# Mutating an antibody Fv against an HTH HARE-type domain

The target, an HTH HARE-type domain-containing protein from a Deltaproteobacteria bacterium: MSIVVDILSAAEEPLHISEVIRRAGEQYNVTLDRESVVSAMIKRLKKGSTFVRTAPNTFCLKGKEG

The starting Fv: VH: EVQLVQSGAEVKKPGESLKISCKGSGYTSTYNLFGWVRQMPGKGLEWMGVILINYNLIRYSPSFQGQVTISADKSISTAYLQWSSLKASDTAMYYCARQLGWGAPGGGGNGFSVWGKGTTVTVSS VL: QSVLTQPPSASGTPGQRVTISCSGSSSNIGSNYVYWYQQLPGTAPKLFIYRNNQRPSGVPDRFSGSKSGTSASLAISGLRSEDEADYYCAARVGGSPIYVFGTGTKVTVL

The site combined a helix (Val5, Asp6, Ser9, Ala10), the following loop around Glu12, and the C-terminal stretch around Lys64. The heavy chain covered Val5 and that stretch, while both chains surrounded Glu12.

Nothing was assayed; all structures and binding effects here are model predictions. Numbering runs sequentially along each chain, and "the template" means the best design at that point.

## Light-chain G95R

Given G95R, the Fv was predicted to bind about as before, so the template stayed. Light-chain Gly95 in CDR-L3 had only grazed target Asp6, Ala10, Gln27 and Tyr28. Arginine lay against Gln27 but formed no salt bridge, which may explain why it added so little.

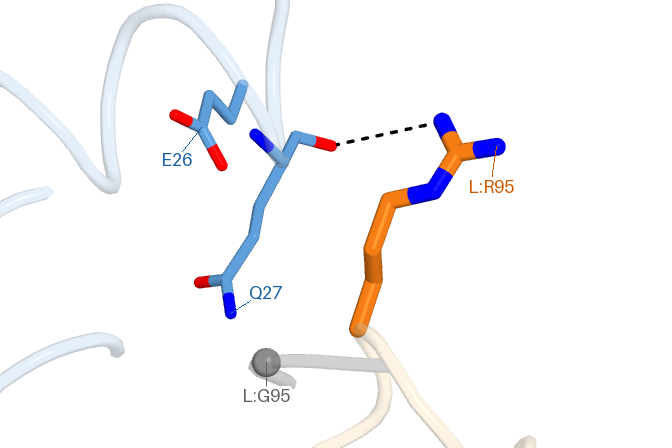
Light-chain G95R near target Glu26 and Gln27, with the old side chain gray, the new one orange and target residues blue. Throughout, dashed lines are the polar contacts of just the one model drawn; the text goes by what most predictions agree on, which may be fewer bonds.

## Heavy-chain L52A

L52A behaved in the model as a weaker binder and was dropped. Heavy-chain Leu52 in CDR-H2 only brushed target Val5, Ser9 and Leu61, yet the alanine mutant could not be placed reliably. Such slight contacts hardly explain that; perhaps leucine supported neighboring binder side chains.

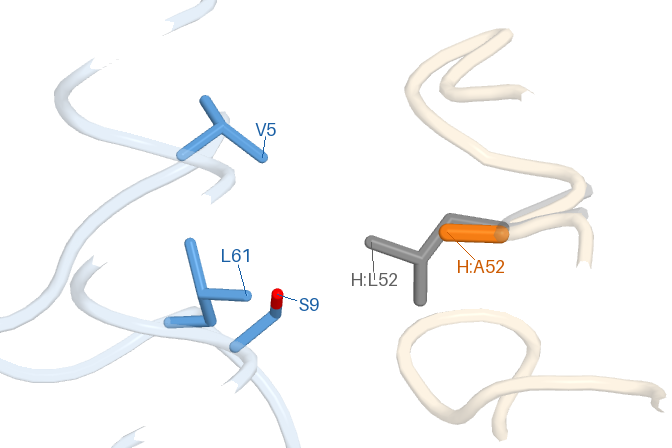
Heavy-chain L52A overlaid on the template's pose, with target Val5, Ser9 and Leu61.

## Heavy-chain Y31D + L57D, light-chain R92S + P97G

The predicted effect was strongly unfavorable, and the set was discarded. Heavy-chain Tyr31 had rested on target Leu61, Gly63 and Lys64, and heavy-chain Leu57 on Val5. Light-chain Arg92 had hydrogen-bonded to the target's Ser9 backbone, and light-chain Pro97 had leaned on Asp6. No dependable pose emerged. Aspartates suit nonpolar patches poorly, but the blame cannot be divided.

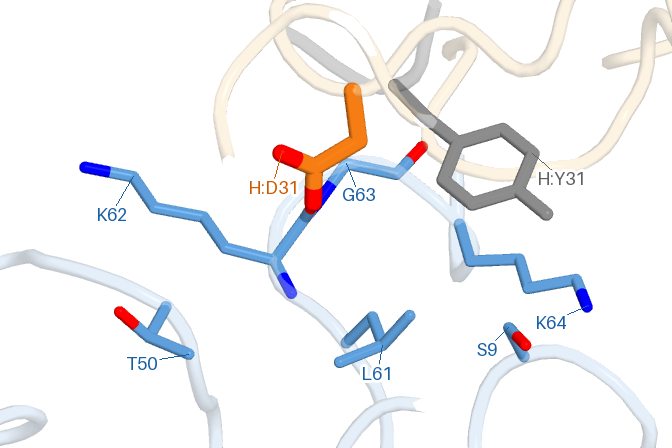
Heavy-chain Y31D overlaid on the template's pose, with target Ser9, Thr50 and Leu61 through Lys64.

## Heavy-chain Y31T + N110R

The modelled interaction lost strength, so the template stood. Heavy-chain Asn110 in CDR-H3 had hydrogen-bonded to the target's Ala10 and Ala11 backbone and to Glu12 and Lys64. Arginine may be too long for that network, and threonine too short to replace the heavy-chain Tyr31 ring. The mutant's pose was too uncertain to check either idea.

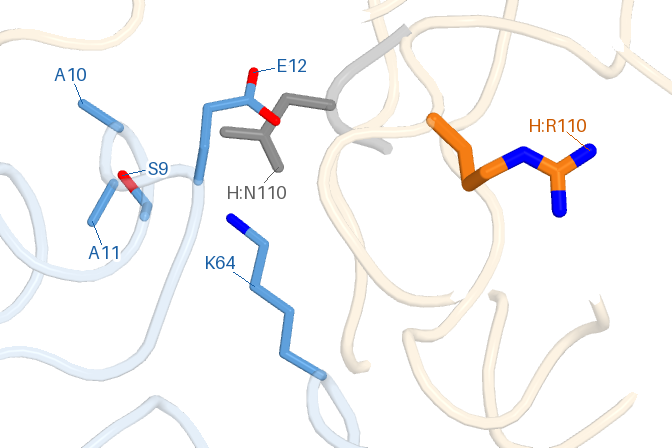
Heavy-chain N110R overlaid on the template's pose, with target Ser9 through Glu12 and Lys64.

## Heavy-chain Y55K

Y55K was predicted to lower affinity sharply and was rejected. Heavy-chain Tyr55 in CDR-H2 had lain against target Thr50 and hydrogen-bonded to the Lys62 backbone. The lysine mutant had no trustworthy pose. Plausibly, a flexible cation near a target lysine was a poor substitute for a flat ring.

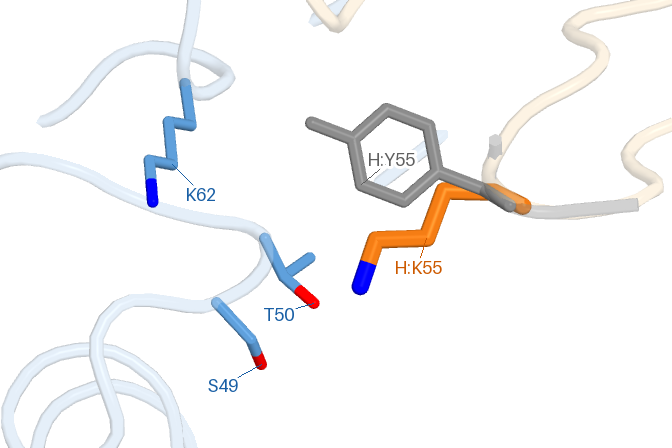
Heavy-chain Y55K overlaid on the template's pose, with target Ser49, Thr50 and Lys62.

## Light-chain P97N

For complex formation, P97N meant a predicted gain, and it became the template. Light-chain Pro97 in CDR-L3 had simply rested on target Asp6, whereas asparagine hydrogen-bonded to Ser9 and sat against Ala10. An amide can donate hydrogen bonds that proline cannot, which likely suited the serine. Heavy-chain Tyr31, Tyr55 and Arg59 also picked up target Ser9, Val5 and Tyr28, respectively.

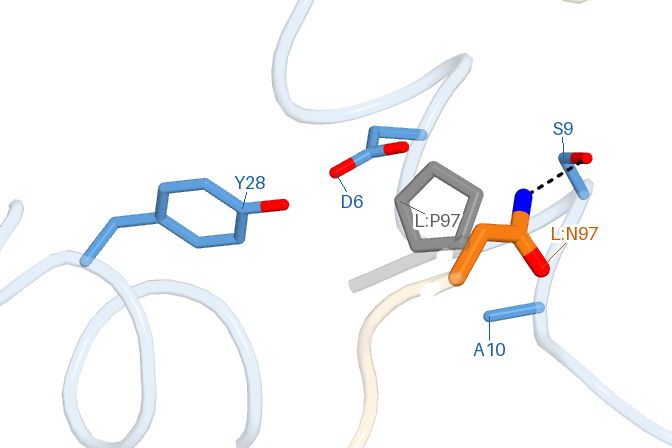
Light-chain P97N with target Asp6, Ser9, Ala10 and Tyr28.

## Heavy-chain Y31V, light-chain Y33H

With this pair, the Fv was expected to bind less well, and neither mutation was kept. Light-chain His33 lay on target Glu12 just as tyrosine had. Heavy-chain Val31, however, reached only target Lys62 and Gly63, giving up Ser9, Leu61 and Lys64, while heavy-chain Ser29 and Thr30 lost their hydrogen bonds to the target backbone. That suggests the missing ring unsettled CDR-H1, though Y31V was not tested alone.

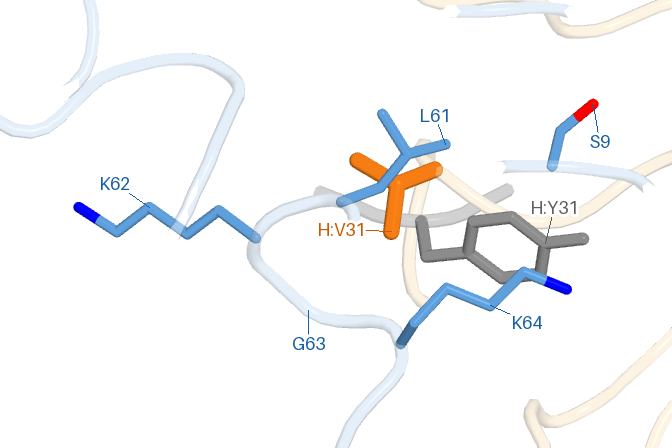
Heavy-chain Y31V with target Ser9 and Leu61 through Lys64.

## Heavy-chain A104Q

A104Q behaved much like the template in the model and was not adopted. Heavy-chain Ala104 in CDR-H3 had no persistent target contact, and glutamine merely skimmed target Gly66. The longer side chain apparently found little to hold.

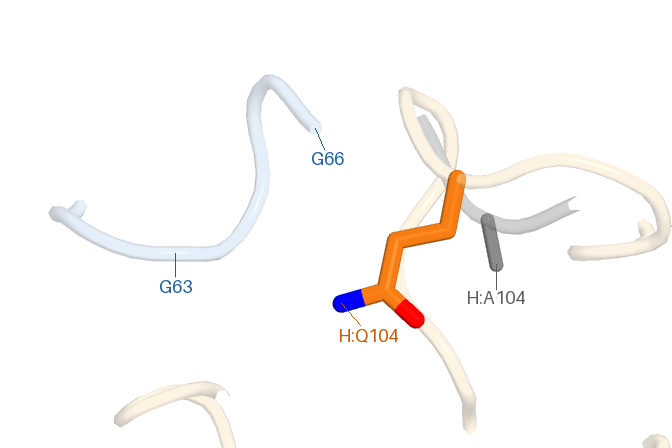
Heavy-chain A104Q with target Gly63 and Gly66.

## Heavy-chain T30S + G103R

The computed effect was roughly neutral, leaving the template unchanged. Heavy-chain Ser30 kept threonine's hydrogen bond to the target's Lys62 backbone, as another small hydroxyl residue might. Heavy-chain Arg103 leaned on target Glu65 but lost glycine's main-chain hydrogen bond with Lys64, possibly an even trade.

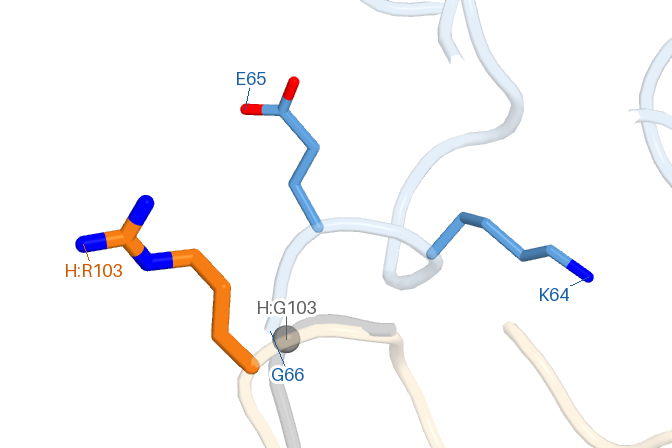
Heavy-chain G103R with target Lys64, Glu65 and Gly66.

## Heavy-chain T30I + Y31F + L57D + R59P

The predicted interaction weakened greatly, and the set was dropped. No reliable pose was found. In the heavy chain, proline could not reproduce Arg59's salt bridge to target Asp6, and Asp57 brought a like charge toward that same residue. Ile30 and Phe31 also lacked their predecessors' hydrogen-bonding hydroxyls. No single mutation could be held responsible.

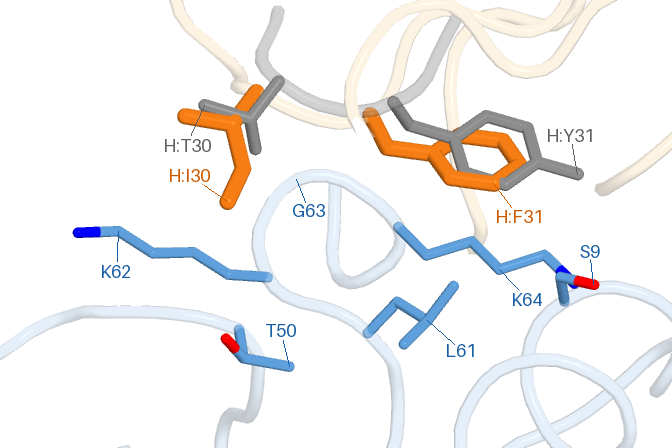
Heavy-chain Y31F and T30I with target Ser9, Thr50 and Leu61 through Lys64.

## Heavy-chain Y27L + Y55L

This pair was classed as affinity-lowering by the prediction and was not kept. Heavy-chain Tyr27 had only skimmed target Gly63, and leucine there made no lasting contact. Heavy-chain Leu55 retained target Val5 but lost Thr50. Spanning that patch may take a ring, although Y27L could have contributed too.

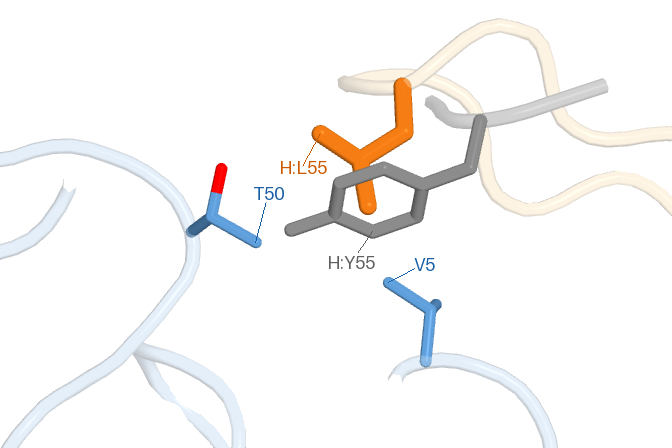
Heavy-chain Y55L with target Val5 and Thr50.

## Heavy-chain L57K

L57K made no real difference to predicted complex formation, so leucine stayed. Heavy-chain Lys57 kept leucine's contact with target Val5, adding a hydrogen bond to Ser2 and a salt bridge to Asp6. Meanwhile, heavy-chain Arg59 lost target Tyr28 and heavy-chain Gly103 lost Lys64. Those losses, or the cost of stripping water from a charge, may have offset the gains.

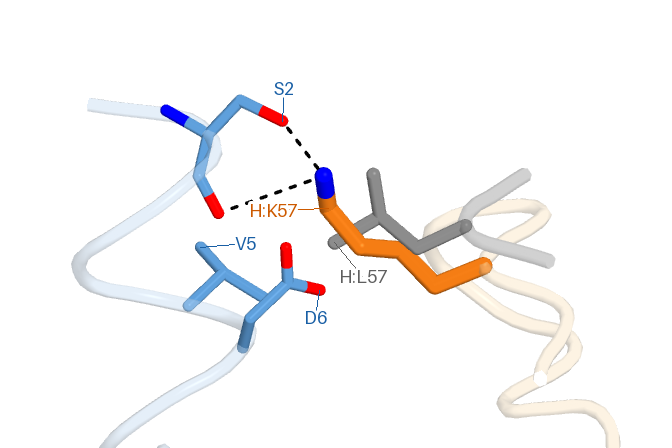
Heavy-chain L57K with target Ser2, Val5 and Asp6.

## Heavy-chain Y31F, light-chain G95N

Given these mutations, the Fv was predicted to bind better, and it became the template. Heavy-chain Phe31 lost tyrosine's hydrogen bonds but still covered target Ser9, Leu61, Gly63 and Lys64, suggesting that the ring mattered more than the hydroxyl. Light-chain Asn95 exchanged glycine's backbone hydrogen bond to target Gln27 for a hydrogen bond to Glu26 and contact with Arg23. Either mutation, or both, could have supplied the gain.

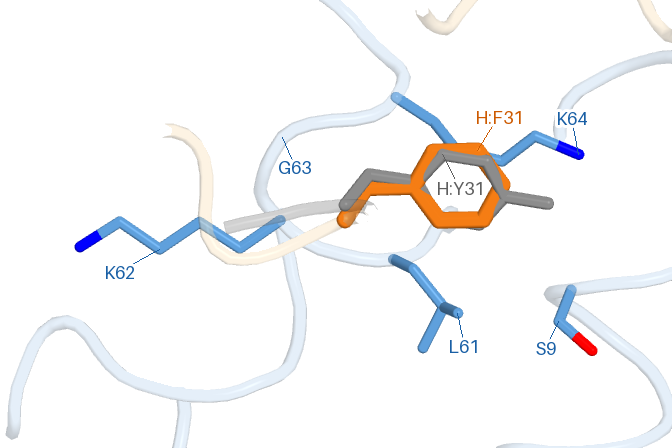
Heavy-chain Y31F with target Ser9 and Leu61 through Lys64.

## Heavy-chain F31P, light-chain Y35F

This mutant behaved as a badly compromised binder in the model and was discarded. Its pose could not be established. Proline removed the heavy-chain Phe31 ring and may have bent CDR-H1, while light-chain Phe35 lacked the hydroxyl that had hydrogen-bonded to target Glu12. Here the loss of a hydroxyl may have mattered, but it was not isolated.

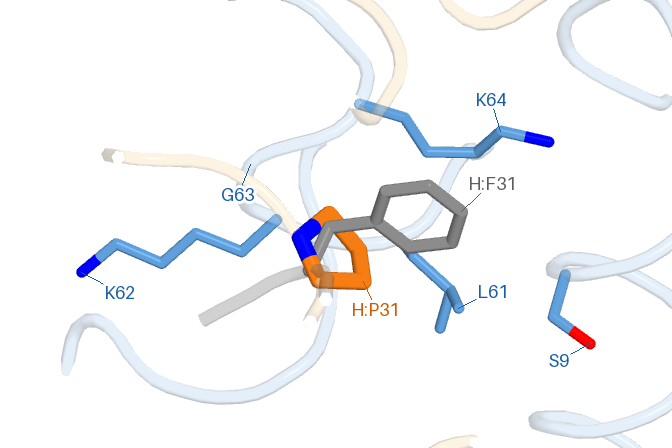
Heavy-chain F31P overlaid on the template's pose, with target Ser9 and Leu61 through Lys64.

## Heavy-chain Y55F + W102L + G111A, light-chain Y99W

The predicted effect was favorable, and all four entered the template. Heavy-chain Phe55 covered target Val5 and Thr50 as tyrosine had. Heavy-chain Leu102 gave up tryptophan's contact with target Cys60 but kept Glu12, Glu13, Pro14 and Lys64.

Heavy-chain Gly103 and Ala104 now formed main-chain hydrogen bonds with target Gly66, perhaps because the smaller leucine let CDR-H3 settle differently. Heavy-chain position 111 and light-chain position 99 had no lasting target contact before or after, so any contribution was presumably indirect. The credit belongs to the set.

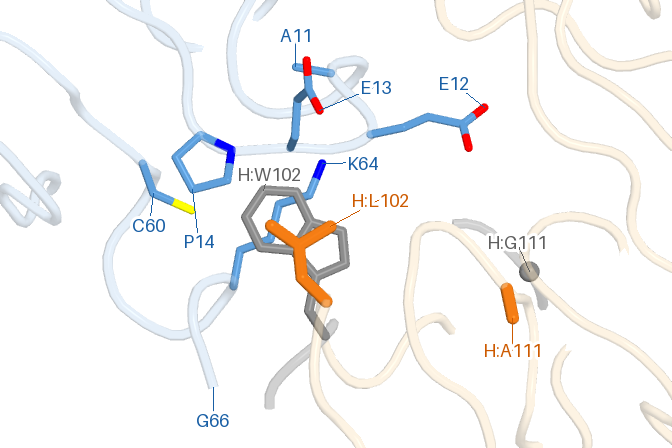
Heavy-chain W102L and G111A with target Ala11 through Pro14, Cys60, Lys64 and Gly66.

## Heavy-chain F31L + L57I, light-chain R92L + S96W

The modelled interaction lost a great deal of strength, and the template held. Heavy-chain Leu31 kept only target Lys64, losing Leu61 and Gly63, while heavy-chain Ile57 matched leucine's contacts. Light-chain Leu92 forfeited arginine's salt bridge to target Glu12 and its hydrogen bond to the Ala10 backbone. The CDR-H3 bonds to target Gly66 also disappeared. Light-chain Trp96 settled on target Gln27 and Tyr28, which serine had scarcely reached, but apparently could not compensate.

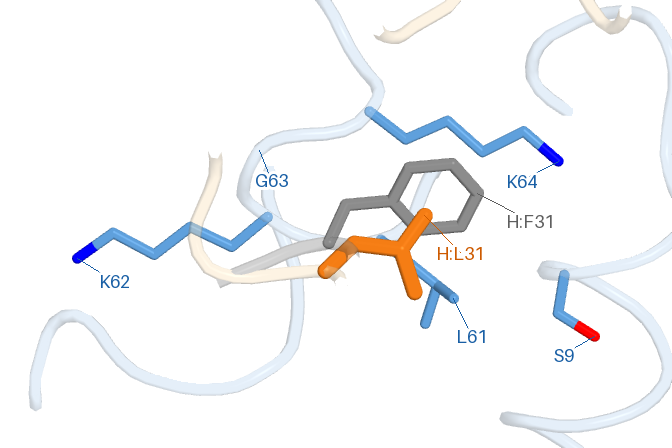
Heavy-chain F31L with target Ser9 and Leu61 through Lys64.

## Heavy-chain G103R, light-chain Y33N

This pair was predicted to preserve affinity and was not carried forward. Heavy-chain Arg103 kept glycine's main-chain bond with target Gly66 and added a hydrogen bond to the Glu65 backbone. Light-chain Asn33 hydrogen-bonded to target Glu12, where tyrosine had only rested. However, heavy-chain Ala104 lost its bond to target Gly66 and light-chain Arg51 its bond to the Glu12 backbone, so the changes may have cancelled.

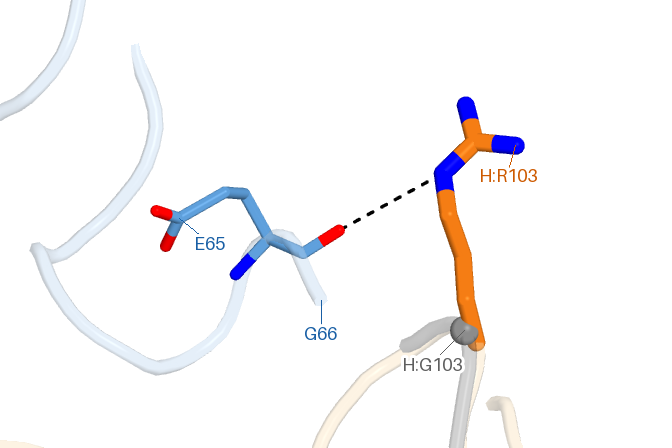
Heavy-chain G103R with target Glu65 and Gly66.

## The resulting design

The best design overall carried heavy-chain Y31F + Y55F + W102L + G111A and light-chain G95N + P97N + Y99W. It was predicted to bind far better than the starting Fv, with a confidently modelled interface.

Its sequence: VH: EVQLVQSGAEVKKPGESLKISCKGSGYTSTFNLFGWVRQMPGKGLEWMGVILINFNLIRYSPSFQGQVTISADKSISTAYLQWSSLKASDTAMYYCARQLGLGAPGGGGNAFSVWGKGTTVTVSS VL: QSVLTQPPSASGTPGQRVTISCSGSSSNIGSNYVYWYQQLPGTAPKLFIYRNNQRPSGVPDRFSGSKSGTSASLAISGLRSEDEADYYCAARVGNSNIWVFGTGTKVTVL

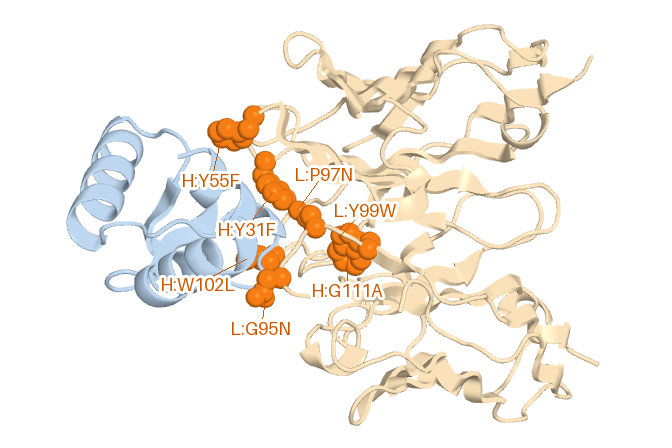
The whole complex, with the target pale blue, the binder pale orange and side chains that differ from the start as orange spheres.

## What this target wants

The predictions favor aromatic rings at heavy-chain 31, over target Leu61, Gly63 and Lys64, and at heavy-chain 55, over target Val5 and Thr50. Phenylalanine sufficed at both. Every mutant with a non-aromatic residue at either position fared worse, although most carried other mutations too.

Around target Glu12, they favor keeping the polar network of heavy-chain Asn110 and light-chain Tyr35, Arg51 and Arg92, with heavy-chain Leu102 alongside. On the target's first helix, they favor a small amide at light-chain 97 for Ser9 and heavy-chain Arg59 opposite Asp6. Light-chain Asn95, reaching target Glu26, helped or was at least tolerated.

The predictions argue against shrinking heavy-chain Leu52 and, less cleanly, against aspartate at heavy-chain 57 or proline at heavy-chain 31 or 59. Added positive charges at heavy-chain 57 or 103 or light-chain 95 made new contacts but brought no predicted gain.